# Reading a nanobody's interface with NirD

The target is NirD, the small subunit of nitrite reductase from Gammaproteobacteria.

Target sequence: MKARTRWDAVCSVADLVPDSGIAVWTEDGPVAVFYLPDRLPALFAISHTDPFSGSNVLARGITGDLKGEPVVASPLYKQHFSLRSGQCLEDETVQVKVYPVLLDDDQIRLEIPVAQAAVAA

Starting nanobody, numbered sequentially along the chain: QVQLVESGGGVVQPGRSLRLSCAASGFTSNSGYMGWYRQAPGKQRELVAYIDLLTGSTRYADSVKGRFTISRDNSKNTMYLQMNSLKPEDTAVYYCARISLSGEEASYWGQGTQVTVSS

Here is the predicted structure of the unmutated complex.
Amino acid sequence: MKARTRWDAVCSVADLVPDSGIAVWTEDGPVAVFYLPDRLPALFAISHTDPFSGSNVLARGITGDLKGEPVVASPLYKQHFSLRSGQCLEDETVQVKVYPVLLDDDQIRLEIPVAQAAVAA
Amino acid sequence: QVQLVESGGGVVQPGRSLRLSCAASGFTSNSGYMGWYRQAPGKQRELVAYIDLLTGSTRYADSVKGRFTISRDNSKNTMYLQMNSLKPEDTAVYYCARISLSGEEASYWGQGTQVTVSS
Repeated sequence: MKARTRWDAVCSVADLVPDSGIAVWTEDGPVAVFYLPDRLPALFAISHTDPFSGSNVLARGITGDLKGEPVVASPLYKQHFSLRSGQCLEDETVQVKVYPVLLDDDQIRLEIPVAQAAVAA
Repeated sequence: QVQLVESGGGVVQPGRSLRLSCAASGFTSNSGYMGWYRQAPGKQRELVAYIDLLTGSTRYADSVKGRFTISRDNSKNTMYLQMNSLKPEDTAVYYCARISLSGEEASYWGQGTQVTVSS
């Protein structure tokens, strides 16, 4: 049985900060939502948690472009994570979770896992 | 009722200019991109230029950079594509499009306007 997901509204488009991230809370934990106006798509969402420190900081990272790849640099240890794949560029074994993002009627929605339902009979 | 209506296409000689217009109506949101795609005969539709409706940031395909300019009027109801130094390779049907900030492809399309560049 595949894990179920749903699209949750987490903020409005008015909350976005150009060329930066914002932190939102979800049932799957804190998520960093990035808005890069010169990109197509412009919106990216990754886990807010830096996997090297365990701290919830990635929305505060510096966004950039490395050879055409949109990235964020962690403000603590400066590793770069791809905003598309979550892949750490400095360590092939490390990847942060990526969340699909939709903008619908000025609401930002993330596709997040649904908590497991009831006890089986 | 979302509508996008293009105008301004025509037949012109190489080196000349055209200005395409796109009238947009029925949108309730001021977010997203407005853009121009084109489709030459036998080829896939390609993104030519787009403008971010919140920031005004613009982006162009390499093949048109420096020759084409995307802009909007003060009312934000009409988008333009100023096409200078037209080449035969620019011959295509040009489509106005609305693109979600979350999407790589258009959510809404116009009917298209033909641009033909030939001697």

Every structure and binding outcome here is a computed prediction, with no laboratory measurement behind it.

## 1. Y50→R and S100→V

Binder Y50, in CDR2, hydrogen-bonds to the backbone of target D38 and rests against target L40, while S100, in CDR3, only grazes target L103. Do Y50→R and S100→V give NirD a stronger partner than the starting design, our parent?

No, a far weaker one is predicted, with no reliable bound arrangement. Losing the tyrosine's contacts may matter, but we cannot separate the two changes.

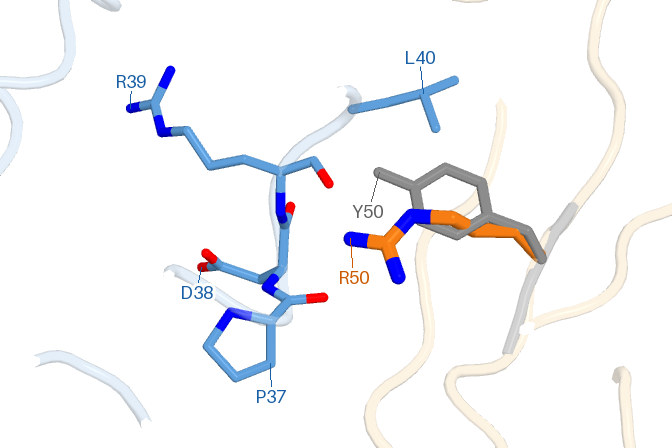
Y50→R laid onto the parent's pose, with the old side chain gray, the new one orange, and target P37, D38, R39 and L40 blue. Only one of the repeated predictions is pictured each time, with dashes for its possible hydrogen bonds; the text goes by what most predictions agree on, which may be fewer bonds.

## 2. L54→F

Binder L54, in CDR2, leans on target Y35. What does L54→F do to binding?

Predicted binding becomes much weaker, and the mutant cannot be placed with confidence. Both side chains are hydrophobic, and the known contacts do not explain so large a loss.

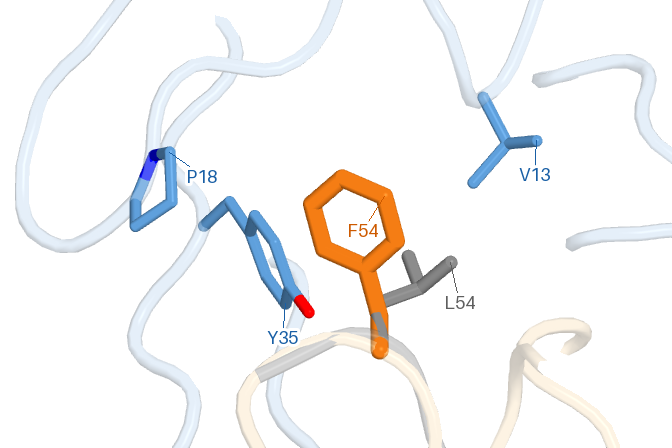
L54→F laid onto the parent's pose, near target V13, P18 and Y35.

## 3. Y33→F

Binder Y33, in CDR1, hydrogen-bonds to the target backbone at P37 and R39 and lies against target P37, L40 and A42. Does Y33→F hurt binding?

Yes, it hurts predicted binding badly, leaving no trustworthy pose. Only the hydroxyl is removed, so perhaps a bulky ring suits this spot only when it can also bond to the backbone it covers.

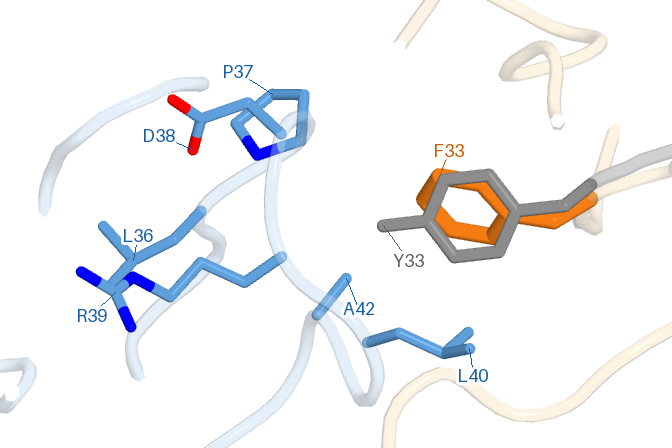
Y33→F laid onto the parent's pose, beside target P37, R39, L40 and A42.

## 4. L101→I and S102→I

In the binder's CDR3, L101 nestles among target Y35, A42, L43 and L103, bonding backbone to backbone with A42. Binder S102 touches target L102 and hydrogen-bonds to the backbone of target L103. Do L101→I and S102→I improve recognition?

No, modelled recognition worsens sharply, and no dependable complex emerges. Isoleucine branches close to the backbone and could crowd either site, though this mutant cannot tell us which.

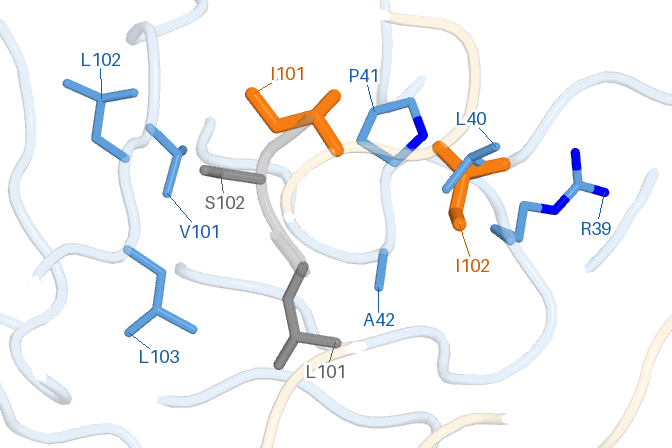
L101→I and S102→I laid onto the parent's pose, near target A42, L102 and L103.

## 5. Y50→I and I99→M

Binder Y50 contacts target D38 and L40, and binder I99, in CDR3, just brushes that same leucine. Would Y50→I with I99→M make a stronger partner than the parent?

No, the prediction is a much weaker partner whose placement is uncertain. Isoleucine cannot supply the tyrosine's hydrogen bond, but the methionine may share the blame.

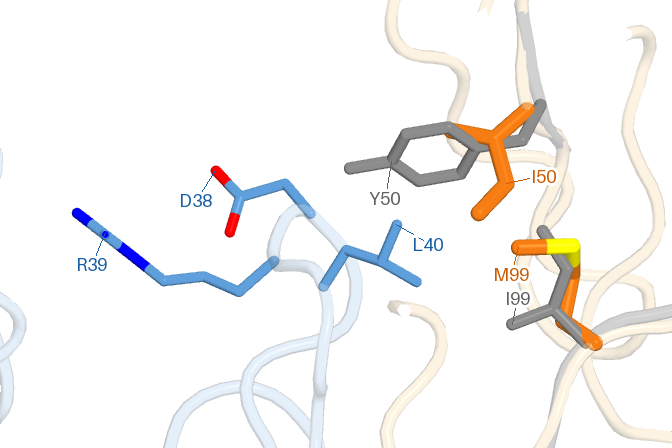
Y50→I and I99→M laid onto the parent's pose, beside target D38, R39 and L40.

## 6. S102→F

Binder S102 sits against a target strand, touching L102 and bonding to the backbone of L103 there. What follows from S102→F?

Binding is expected to become far weaker, and no convincing pose remains. Phenylalanine has no hydroxyl to offer, and its ring is probably too large for so close an approach.

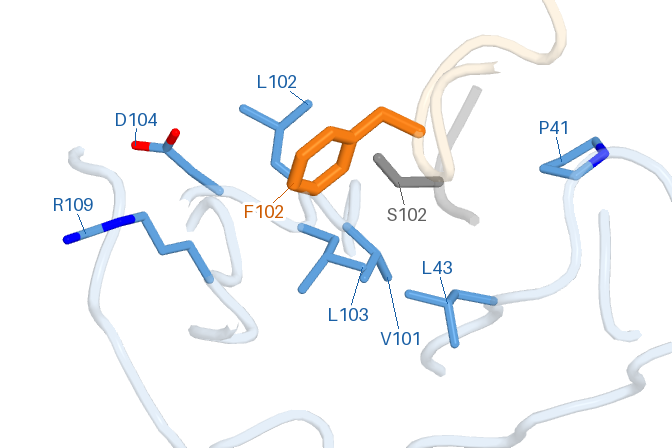
S102→F laid onto the parent's pose, near target V101, L102 and L103.

## 7. S102→R

Arginine is flexible and can donate hydrogen bonds. Does S102→R, replacing the binder serine that meets target L102 and L103, harm binding?

Yes, predicted binding suffers greatly, again without a reliable complex. Polarity alone seems insufficient: a short side chain may be needed to fit against the strand.

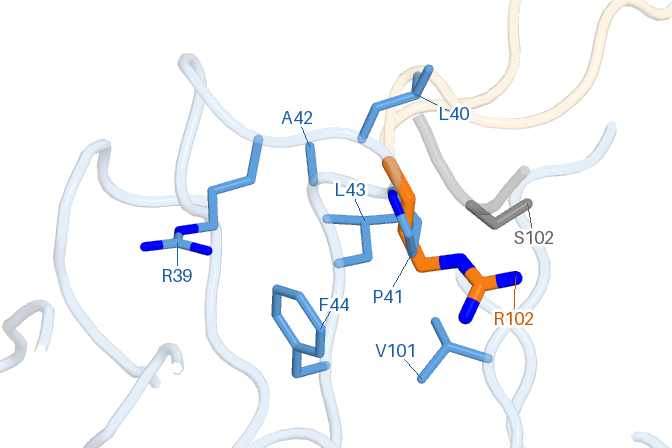
S102→R laid onto the parent's pose, near target P41, A42, L43 and V101.

## 8. L101→I

Return to binder L101, surrounded by target Y35, A42, L43 and L103. Does L101→I on its own improve recognition of NirD?

No, computed recognition is far worse, with no secure pose. This change is therefore enough to cause a loss like that of mutant 4. Leucine and isoleucine are isomers, so the site appears to select for shape as well as hydrophobicity.

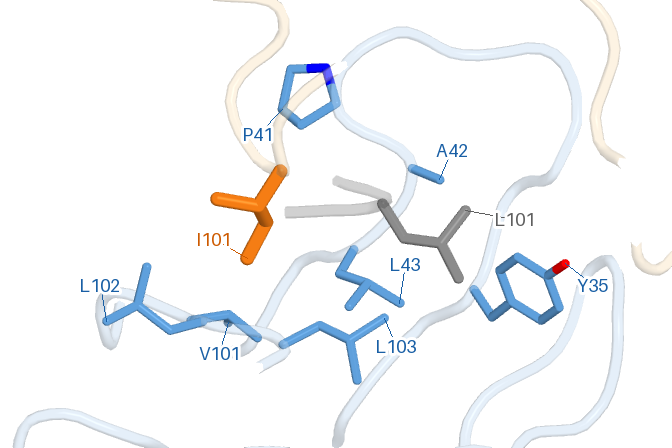
L101→I laid onto the parent's pose, among target Y35, A42, L43 and L103.

## 9. S31→A and D52→N

Binder S31, in CDR1, touches target V13 and hydrogen-bonds to target D106. Binder D52, in CDR2, hydrogen-bonds to target Y35 and rests on target P37. Do S31→A and D52→N give the target a stronger partner?

No, a far weaker one is expected, and its contacts cannot be read reliably. Either change could disturb a hydrogen bond, since one removes a hydroxyl and the other neutralizes a charged acceptor.

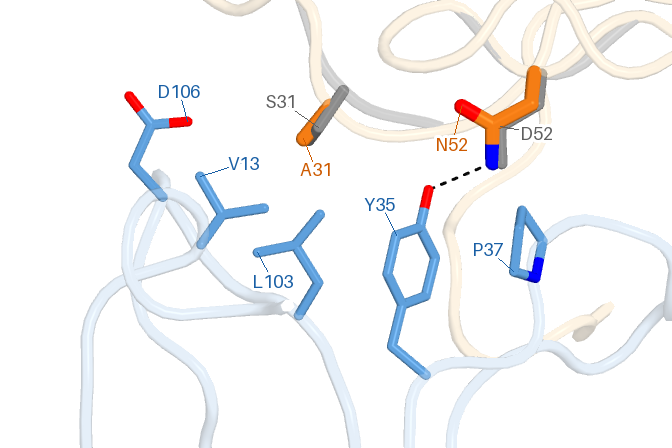
S31→A and D52→N, with target V13, Y35, P37 and D106.

## 10. S31→A

Now take binder S31 alone, with its contacts to target V13 and D106. What consequence does S31→A have?

Predicted binding becomes stronger, and this mutant is the new parent. Binder A31 gives up the hydrogen bond but still touches target V13, whose nonpolar side chain may prefer a methyl group. The comparison also points to D52→N as the damaging change in mutant 9, perhaps because target Y35 bonds better to a carboxylate.

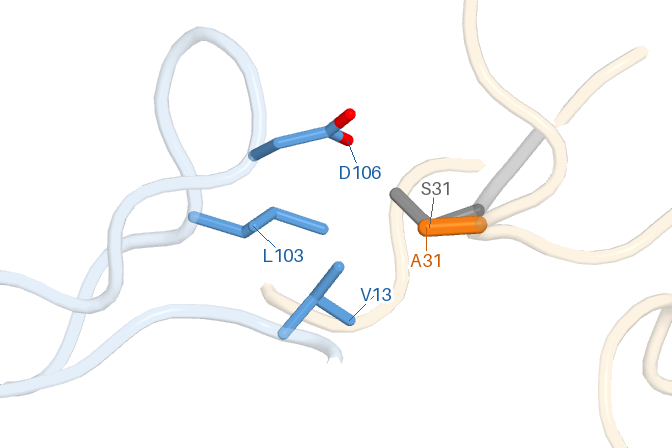
S31→A, with target V13, L103 and D106.

## 11. L54→Y

With A31 carried forward, binder L54 still lies against target Y35. Does L54→Y hurt binding?

Yes, it weakens modelled binding. Binder Y54 touches both P18 and Y35 of the target, and binder R59 gains packing against target D38. Extra contacts need not mean a better fit: since phenylalanine also fares poorly, an aromatic ring may be awkward here.

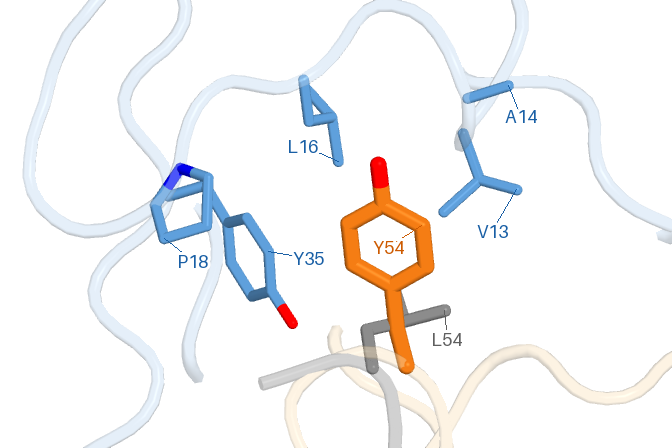
L54→Y, with target V13, P18 and Y35.

## 12. D52→E

Binder D52 bonds to target Y35 and touches target P37. Does lengthening it by one carbon, D52→E, improve recognition?

No, predicted recognition is about the same, and the parent stays. Binder E52 keeps both contacts, suggesting that the carboxylate matters more than its reach. Elsewhere, gains and losses may cancel: binder S57 bonds to target D38 and binder I99 settles on target L40, while binder Y33 and L54 lose their packing against target P37 and Y35, respectively.

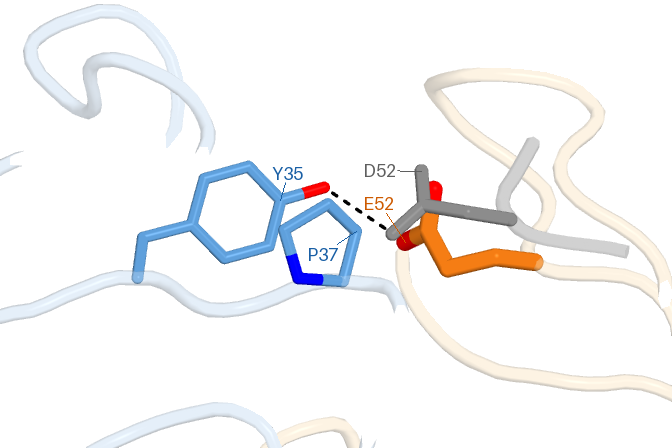
D52→E, with target Y35 and P37.

## 13. Y50→M

In this parent, binder Y50 presses on target D38 and L40 and bonds to the D38 backbone. Does Y50→M offer NirD a stronger partner?

No, the computed partner is much weaker and has no dependable pose. This time position 50 changes alone. Methionine is hydrophobic but lacks the ring and hydroxyl, as do arginine and isoleucine, so that combination probably matters.

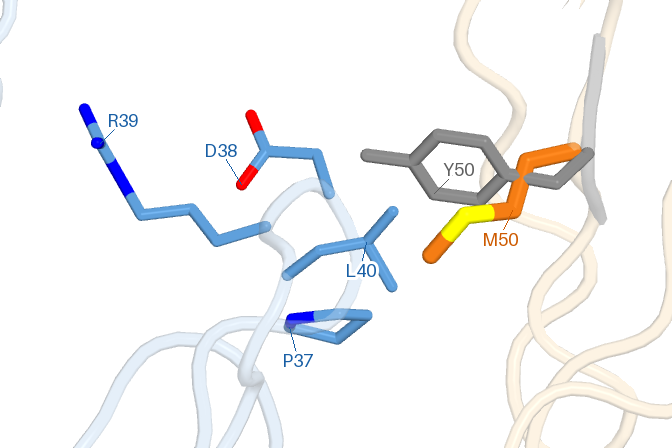
Y50→M laid onto the parent's pose, beside target P37, D38, R39 and L40.

## 14. S29→T

Binder S29, in CDR1, hydrogen-bonds to D106 in a target loop. What happens to binding with S29→T?

It is predicted to become far weaker, with no reliable placement. Threonine keeps a hydroxyl, so the contact alone does not explain this. Its extra methyl might turn that hydroxyl away or disturb the binder's loop.

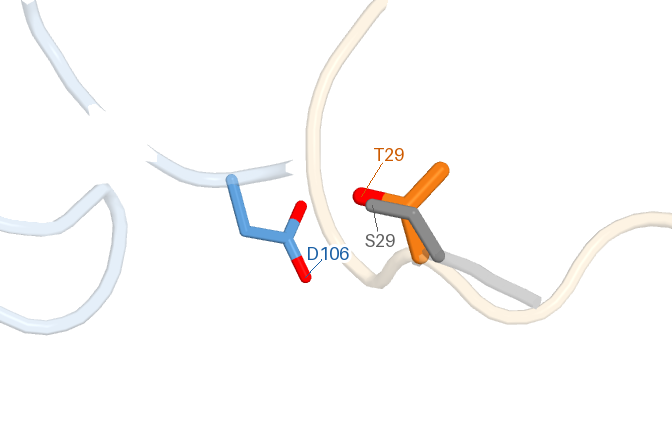
S29→T laid onto the parent's pose, beside target D106.

## 15. Y33→T

Recall that binder Y33 covers target P37, L40 and A42 and bonds to the target backbone at P37 and R39. Does Y33→T damage binding?

No, it helps predicted binding, and T33 joins A31 in the parent. Binder T33 touches only target L40, against which binder I99 now packs too. Removing the ring may let neighbors settle closer, whereas phenylalanine retains the bulk without the hydrogen bonds that could compensate for it.

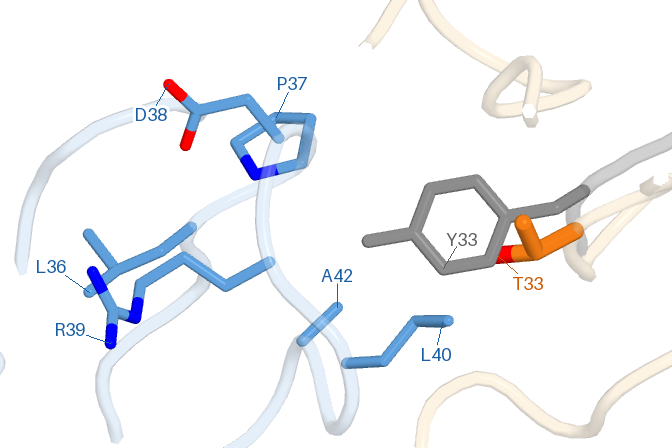
Y33→T, with target P37, R39, L40 and A42.

## 16. S57→Y and A106→P

Binder S57, in CDR2, touches target P37, while binder A106, in CDR3, makes no lasting target contact. Do S57→Y and A106→P improve recognition?

Yes, modelled recognition improves, and both changes are carried forward. Binder Y57 lies against target D19 and P37 and hydrogen-bonds to D19, while binder Y50 gains a bond to the backbone of target R39. Binder P106 has no steady contact but might stiffen its loop, so neither change can claim the credit alone.

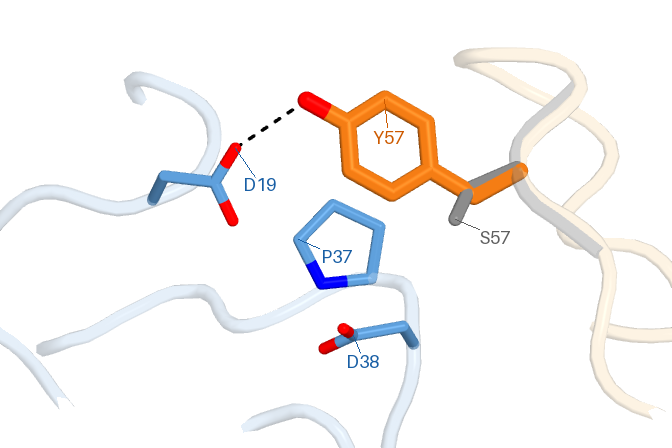
S57→Y, with target D19, P37 and D38.

## 17. S29→Q and I99→W

Binder S29 bonds to target D106, and binder I99 rests on target L40. Do S29→Q and I99→W make a stronger partner than the parent?

No, a weaker one is predicted, and neither change is kept. Binder Q29 trades target D106 for packing on target L103 and a bond to the backbone of target D105, while binder W99 stays on target L40. Binder A31 loses touch with target V13, and binder Y50 loses its bond to target R39. Either larger side chain may be nudging the interface out of place.

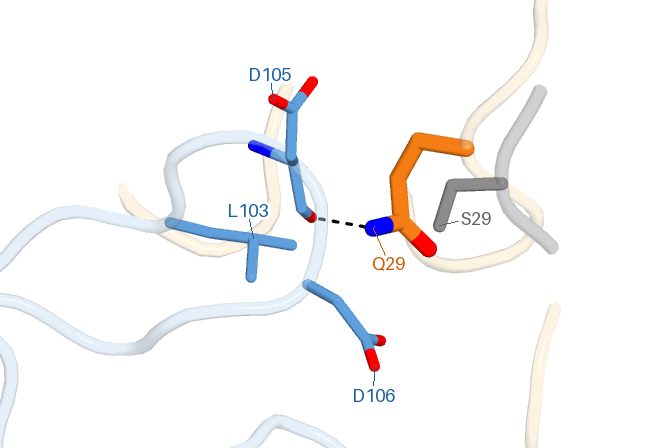
S29→Q, with target L103, D105 and D106.

## What does NirD want from a binder?

The best design overall is mutant 16, carrying S31→A, Y33→T, S57→Y and A106→P. Its interface is modelled with confidence, and its predicted binding is far better than that of the start.

Final sequence: QVQLVESGGGVVQPGRSLRLSCAASGFTSNAGTMGWYRQAPGKQRELVAYIDLLTGYTRYADSVKGRFTISRDNSKNTMYLQMNSLKPEDTAVYYCARISLSGEEPSYWGQGTQVTVSS

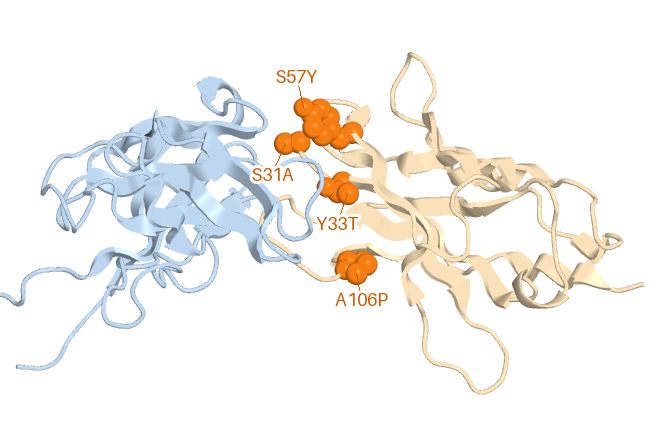
The whole final complex, with the target pale blue, the binder pale orange and the side chains that differ from the start as orange spheres.

In the binder's CDR3, the predictions favor leucine at 101, fitted among target Y35, A42, L43 and L103, and a small serine at 102 to bond with the target backbone. They disfavor isoleucine at 101 and bulky residues at 102.

Along the target stretch from Y35 to L40, they favor binder Y50 for packing and backbone hydrogen bonds, a carboxylate at binder position 52 for target Y35, and compact binder T33 alongside I99 on target L40. Binder Y57 extends the interface to target D19, though it is tested only together with binder P106. Phenylalanine at binder position 33 and aromatic rings at 54 are disfavored, even though binder L54 makes no steady contact in the final complex.

Near target D106 and V13, the predictions favor small binder residues, serine at 29 and alanine at 31. Across the interface, they reward side chains that fit their sites more consistently than they reward added contacts or close chemical resemblance.